# Side-chain swaps in a nanobody against a bacterial Rieske domain-containing protein

The target is a bacterial Rieske domain-containing protein, or possibly one domain of it.

Target sequence: MTSLGLLGQGVGILFSFLQPRVEEGAFGGRFTVGKVEDFPVGSVTYFRQGQFYLAHLEGGFLALYRVCTHLGCIVKWVEEKQRFQCPCHAAVFNEVGEVLAGPPPRPLDLFAVEIVEGEITVDTGTIVQRSSFEESQLAGS

Starting nanobody, numbered sequentially along the chain: QVQLVESGGGLVQPGRSLRLSCAASGYSIRYKDMAWYRQAPGKQRELVASITARGVAEYADSVKGRFTISRDNGKNTVYLQMNSLKPEDTAVYYCNVIASNYWGQGTQVTVSS

All structures and binding effects described here come from computation and have not been measured in the laboratory.

## Round 1: R30F

Arg30, in the binder's CDR1, forms a salt bridge with the target's Glu58. With phenylalanine in its place, the design ranks far worse than the starting nanobody and has no reliable predicted binding pose. An aromatic ring cannot pair with a carboxylate as arginine does, which may explain the loss.

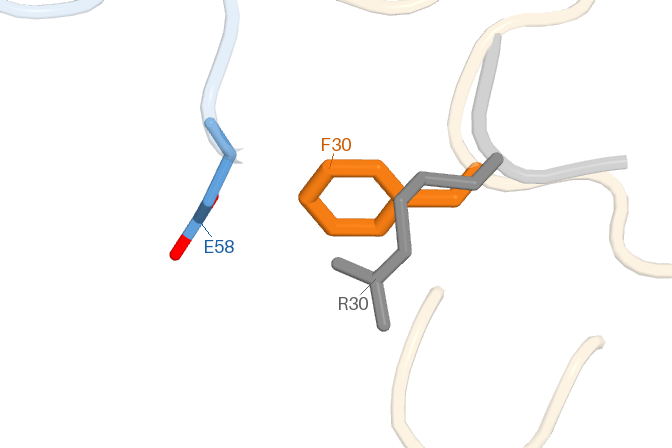
R30F, with the old side chain in gray, the new one in orange and the target's Glu58 in blue. The close-ups each come from a single predicted structure, whose polar contacts are dashed; the text goes by what most predictions agree on, which may be fewer bonds.

## Round 2: T52I

The swap puts isoleucine at CDR2 position 52, where threonine hydrogen-bonds to the target's Gln82. The design comes out far behind in the prediction, without a dependable placement on the target. Isoleucine keeps the branched shape but is larger and has no hydroxyl, so the lost hydrogen bond or crowding could be responsible.

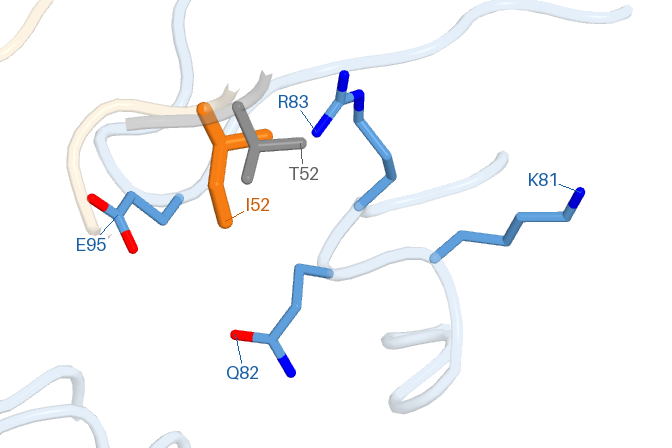
T52I near the target's Lys81, Gln82 and Arg83.

## Round 3: E58R

The binder's own Glu58, in CDR2, pairs with the target's Lys81. Reversing its charge with arginine makes the modelled interface deteriorate sharply, leaving the pose uncertain. The likely cause is that a positive side chain now faces a basic patch formed by the target's Lys81 and Arg83.

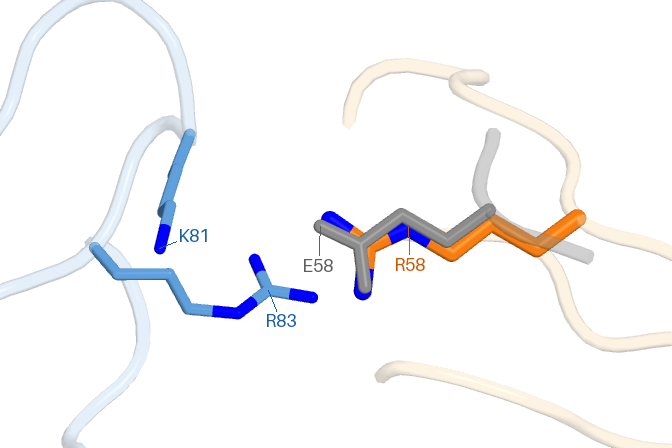
E58R beside the target's Lys81 and Arg83.

## Round 4: R54M

Arg54 in CDR2 lies against the target's Gly42, Gln82 and Glu95, and this round replaces it with methionine. The design ranks far lower, and no trustworthy pose emerges. Methionine is long and flexible but lacks the charged guanidinium tip, suggesting that nonpolar packing alone does not satisfy this site.

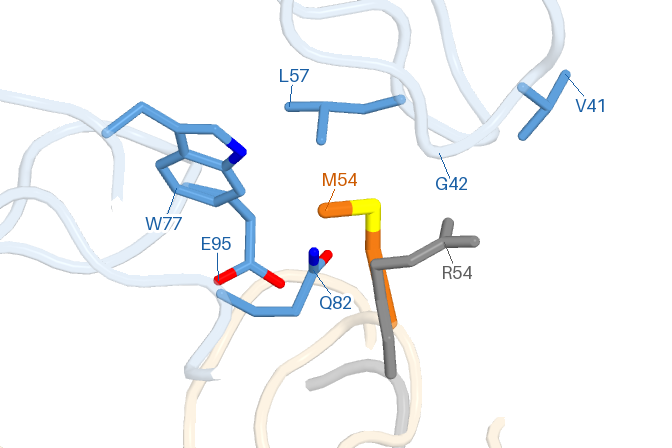
R54M among target residues including Gly42, Trp77, Gln82 and Glu95.

## Round 5: R54N

Asparagine is tried in place of the same arginine, which rests on the target's Gly42, Gln82 and Glu95. This swap is predicted to destabilize the complex severely, with no clear binding arrangement. Although its amide can form hydrogen bonds, asparagine is neutral and probably too short to span the same surface.

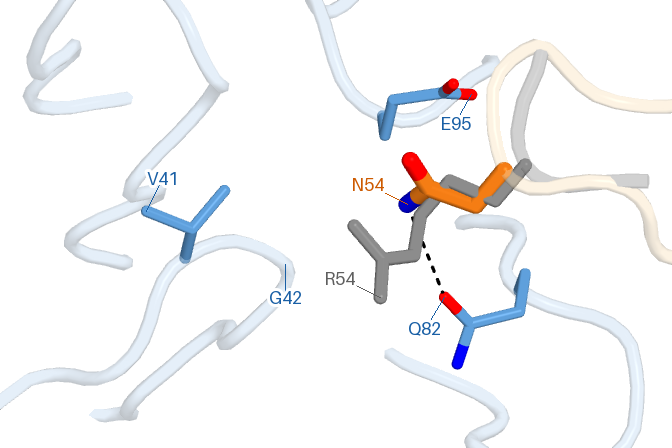
R54N with the target's Val41, Gly42, Gln82 and Glu95.

## Round 6: R54K

Lysine now replaces Arg54, keeping a positive charge beside the target's Gly42, Gln82 and Glu95. The design ranks far worse and cannot be placed on the target with confidence. Charge alone thus seems insufficient: the site may need arginine's flat guanidinium group, which reaches farther and donates hydrogen bonds in more directions.

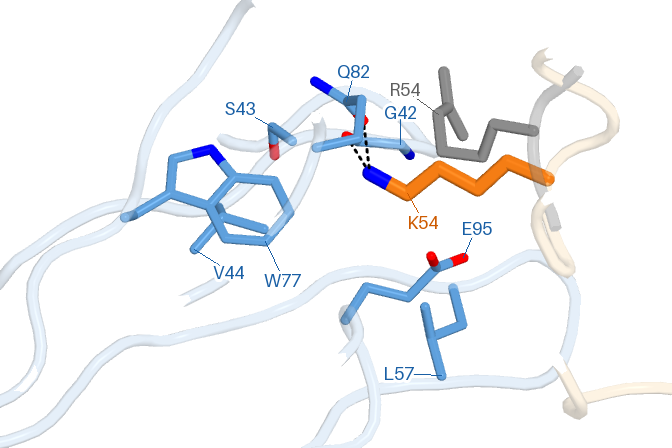
R54K with target residues including Gly42, Ser43, Gln82 and Glu95.

## Round 7: D33L

Asp33 in CDR1 makes a salt bridge with the target's Arg83 and also touches its Leu100. When it becomes leucine, the prediction puts the design far behind and yields no credible pose. Leucine could in principle suit Leu100, but it leaves Arg83 without this acidic partner, apparently the more important role.

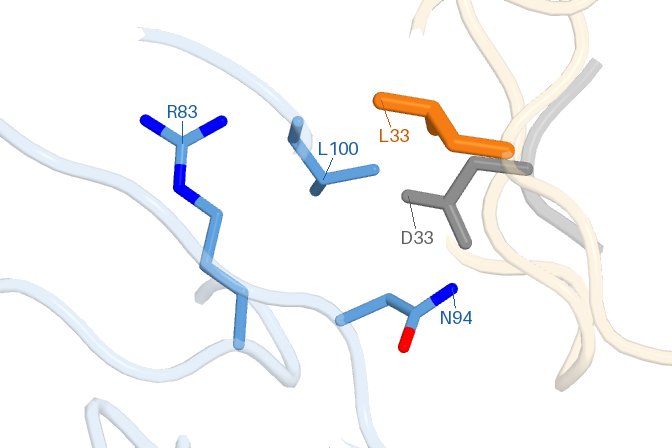
D33L near the target's Arg83, Asn94 and Leu100.

## Round 8: Y31W

Tyr31 in CDR1 nestles among the target's Leu57, Val96, Phe133, Glu135 and Leu138, and hydrogen-bonds to the backbone of Gly59. Exchanging it for tryptophan ranks the design much lower, with its pose in doubt. The bulkier indole may not fit this pocket, and it lacks the tyrosine hydroxyl that probably supplies the hydrogen bond.

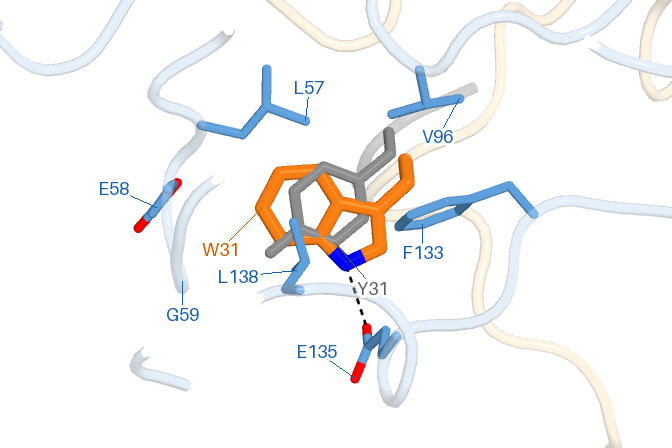
Y31W among the target's Leu57, Gly59, Val96, Phe133, Glu135 and Leu138.

## Round 9: S100G

Ser100 in CDR3, which only grazes the target's Glu98, is changed to glycine. The ranking is essentially unchanged, and the starting nanobody remains the best design so far. Gly100 makes no persistent contact with the target, so the serine side chain probably contributes little.

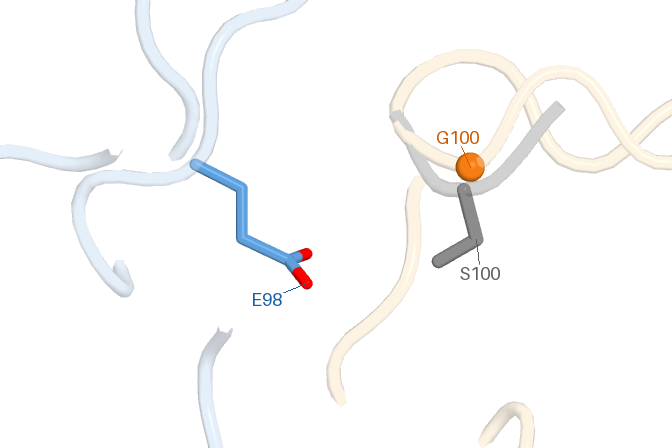
S100G near the target's Glu98.

## Round 10: G55D

Aspartate replaces Gly55, a CDR2 residue with no lasting target contact. The modelled interface deteriorates badly, and the binder has no convincing pose. Contacts do not explain this result. One possibility is that the loop needs glycine's backbone freedom to position the neighbouring Arg54.

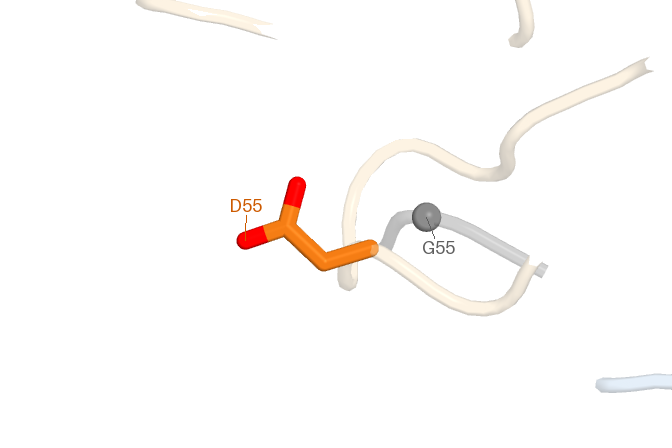
G55D, with no target residue close enough to be drawn.

## Round 11: D33N

The binder's Asp33, which pairs with the target's Arg83 and touches Leu100, is swapped for the similarly sized asparagine. The design ranks far worse, with no well-defined placement. Since an amide of nearly the same shape does not substitute, and neither does leucine, the negative charge is probably what matters.

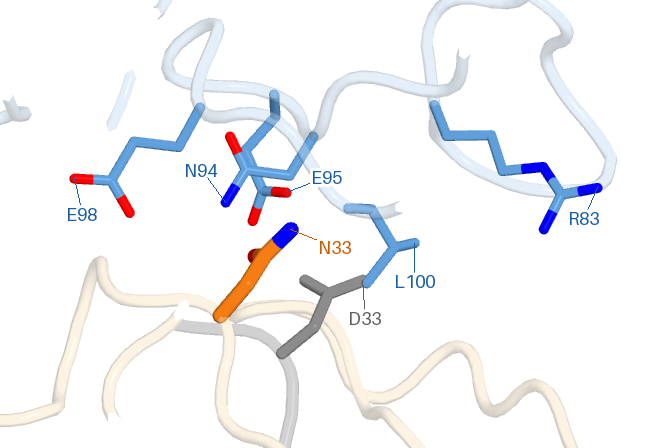
D33N with target residues including Arg83, Asn94 and Leu100.

## Round 12: K32T

Lys32 in CDR1 lies against the target's Glu98 and forms a salt bridge with it. With threonine here, the design ranks better and becomes the best design so far, so K32T is carried forward.

Thr32 hydrogen-bonds to Glu98. A short, branched side chain may hold this partner with less loss of flexibility than lysine, and an exposed salt bridge often gains little because both charges are already well solvated by water.

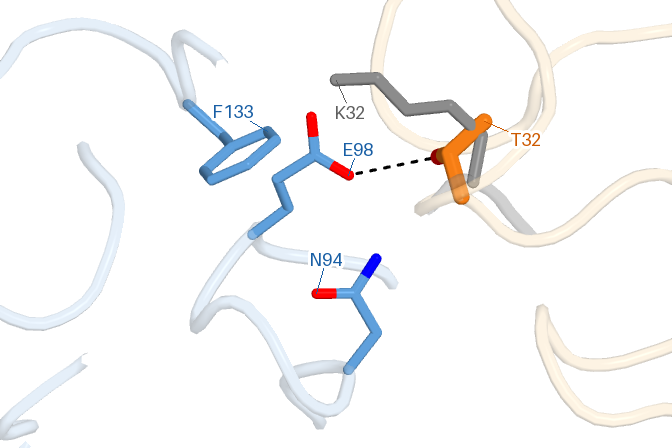
K32T near the target's Asn94, Glu98 and Phe133.

## Round 13: R54T

In the K32T design, the binder's Arg54 still lies against the target's Gly42, Gln82 and Glu95, and also forms a salt bridge with Glu95. Swapping it for threonine leaves the design far behind in the prediction, with an unreliable pose. Threonine has neither the length nor the charged tip that these contacts appear to require.

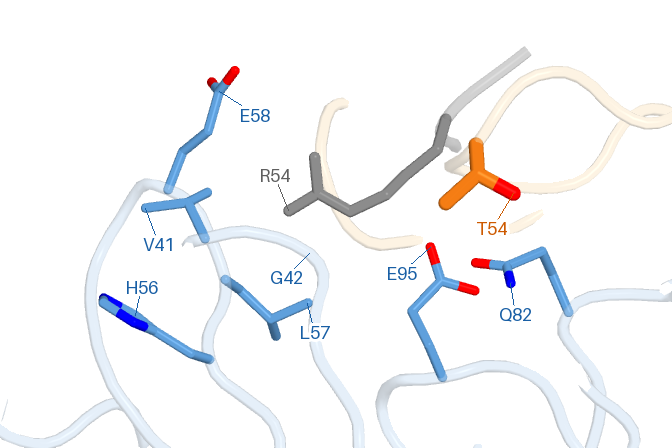
R54T with target residues including Gly42, Gln82 and Glu95.

## Round 14: A99G

Ala99 in CDR3 rests its methyl group near the target's Glu98, which it touches. Trimming it to glycine is predicted to destabilize the complex greatly, and no firm pose is found. Removing the methyl may cost a close contact, loosen the short CDR3, or both.

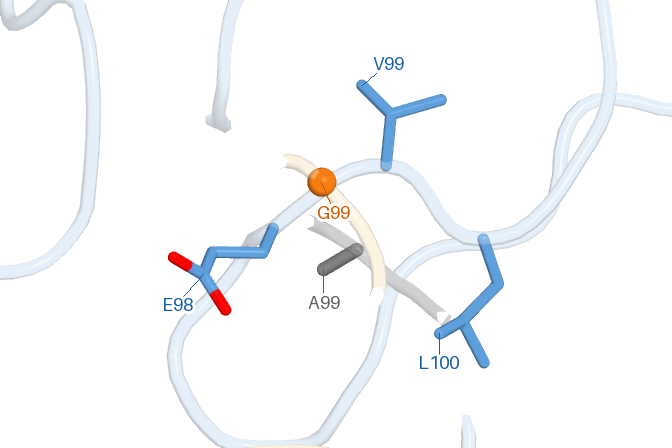
A99G beside the target's Glu98, Val99 and Leu100.

## Round 15: A99V

The same alanine, in contact with the target's Glu98, is enlarged to valine. This design ranks far lower than the best design so far and lacks a dependable pose. Valine's branch may crowd the target or strain the loop. Together with the glycine result, this suggests a site closely matched to alanine's size.

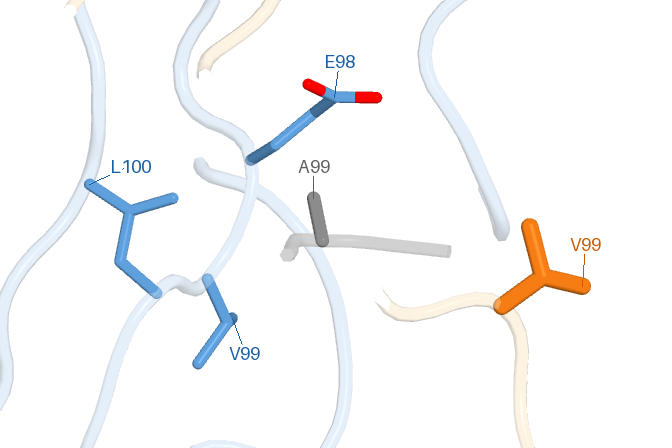
A99V laid onto the earlier design's pose, with the target's Glu98, Val99 and Leu100.

## Round 16: R54M

Methionine is tried at position 54 again, now alongside Thr32, replacing the arginine that contacts the target's Gly42 and Gln82 and pairs with Glu95. The design ranks far worse, and its placement is uncertain. K32T does not compensate, consistent with a need for the guanidinium group in both backgrounds.

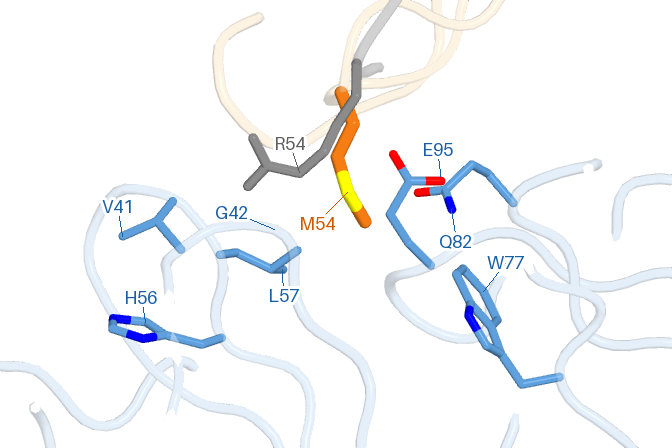
R54M with target residues including Gly42, Leu57, Trp77, Gln82 and Glu95.

## Round 17: V56L

Val56 in CDR2 sits against the target's Gln82, and this swap lengthens it to leucine. The modelled interface improves, and V56L joins K32T in the best design so far.

Leu56 keeps the contact with Gln82 and also reaches Lys81. Both target residues have polar tips on hydrocarbon stems, and leucine probably covers more of that nonpolar surface than valine can.

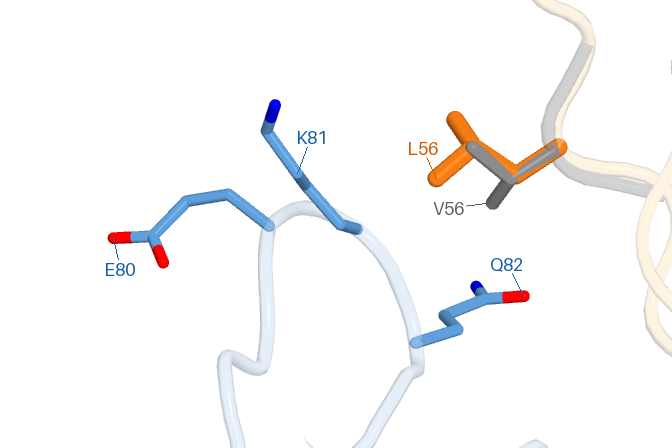
V56L beside the target's Glu80, Lys81 and Gln82.

## Round 18: T52S

Serine replaces the binder's Thr52, the hydrogen-bonding partner of the target's Gln82. The design ranks worse than the best design so far, and threonine is retained.

Ser52 still forms the hydrogen bond, which may be why the loss is milder than with isoleucine in round 2. The contacts do not account for the drop itself, though threonine's methyl may help orient the hydroxyl or support the loop.

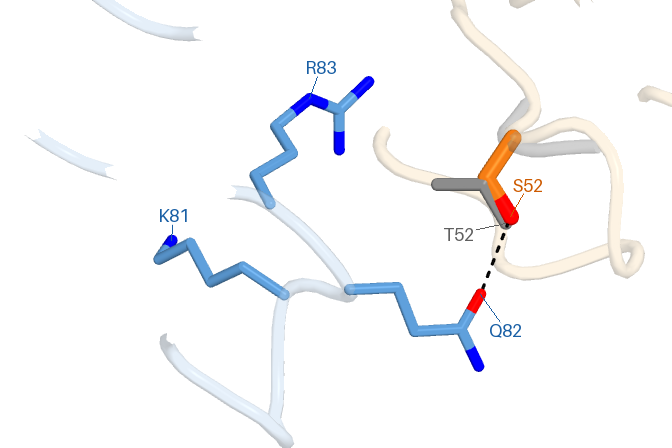
T52S near the target's Lys81, Gln82 and Arg83.

## The resulting design

The best design overall carries K32T and V56L. It ranks far better than the starting nanobody, and its interface is predicted with moderate confidence.

Final sequence: QVQLVESGGGLVQPGRSLRLSCAASGYSIRYTDMAWYRQAPGKQRELVASITARGLAEYADSVKGRFTISRDNGKNTVYLQMNSLKPEDTAVYYCNVIASNYWGQGTQVTVSS

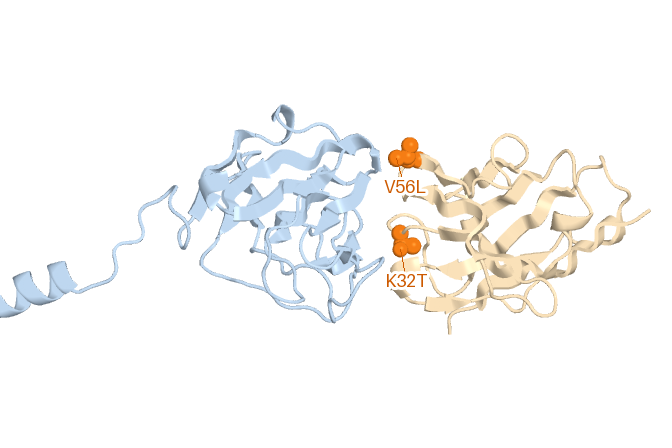
The whole final complex, with the target in pale blue, the binder in pale orange and the side chains that differ from the start as orange spheres.

## What the predictions favor for this target

In CDR1, the predictions favor tyrosine at position 31, set against the target's Leu57, Phe133, Glu135 and Leu138 and hydrogen-bonded to the Gly59 backbone. Position 32 does better with threonine than lysine opposite the target's Glu98, while position 33 appears to need an acid for the target's Arg83. Arginine is preferred to phenylalanine at position 30, although its starting salt bridge is not among the final design's contacts.

In CDR2, arginine at position 54 outperforms every replacement tried. In the final model it pairs with the target's Glu95, lies against Gln82 and hydrogen-bonds to the Gly42 backbone. The target's Lys81 to Arg83 stretch is best met by threonine at 52 for hydrogen bonding, leucine at 56 for packing, and an acid at 58, which pairs with Lys81 in the starting model and Arg83 in the final one.

In CDR3, Ile98 contacts the target's Leu100 but is untested, alanine is favored at 99 against the target's Glu98, and position 100 tolerates glycine.

The predictions argue against neutralizing the binder's Asp33, reversing the charge of its Glu58, replacing Arg54 even with lysine, enlarging Tyr31, resizing Ala99 or putting aspartate in place of Gly55. The modelled gains come from modest adjustments next to the main contacts, with those contacts left intact.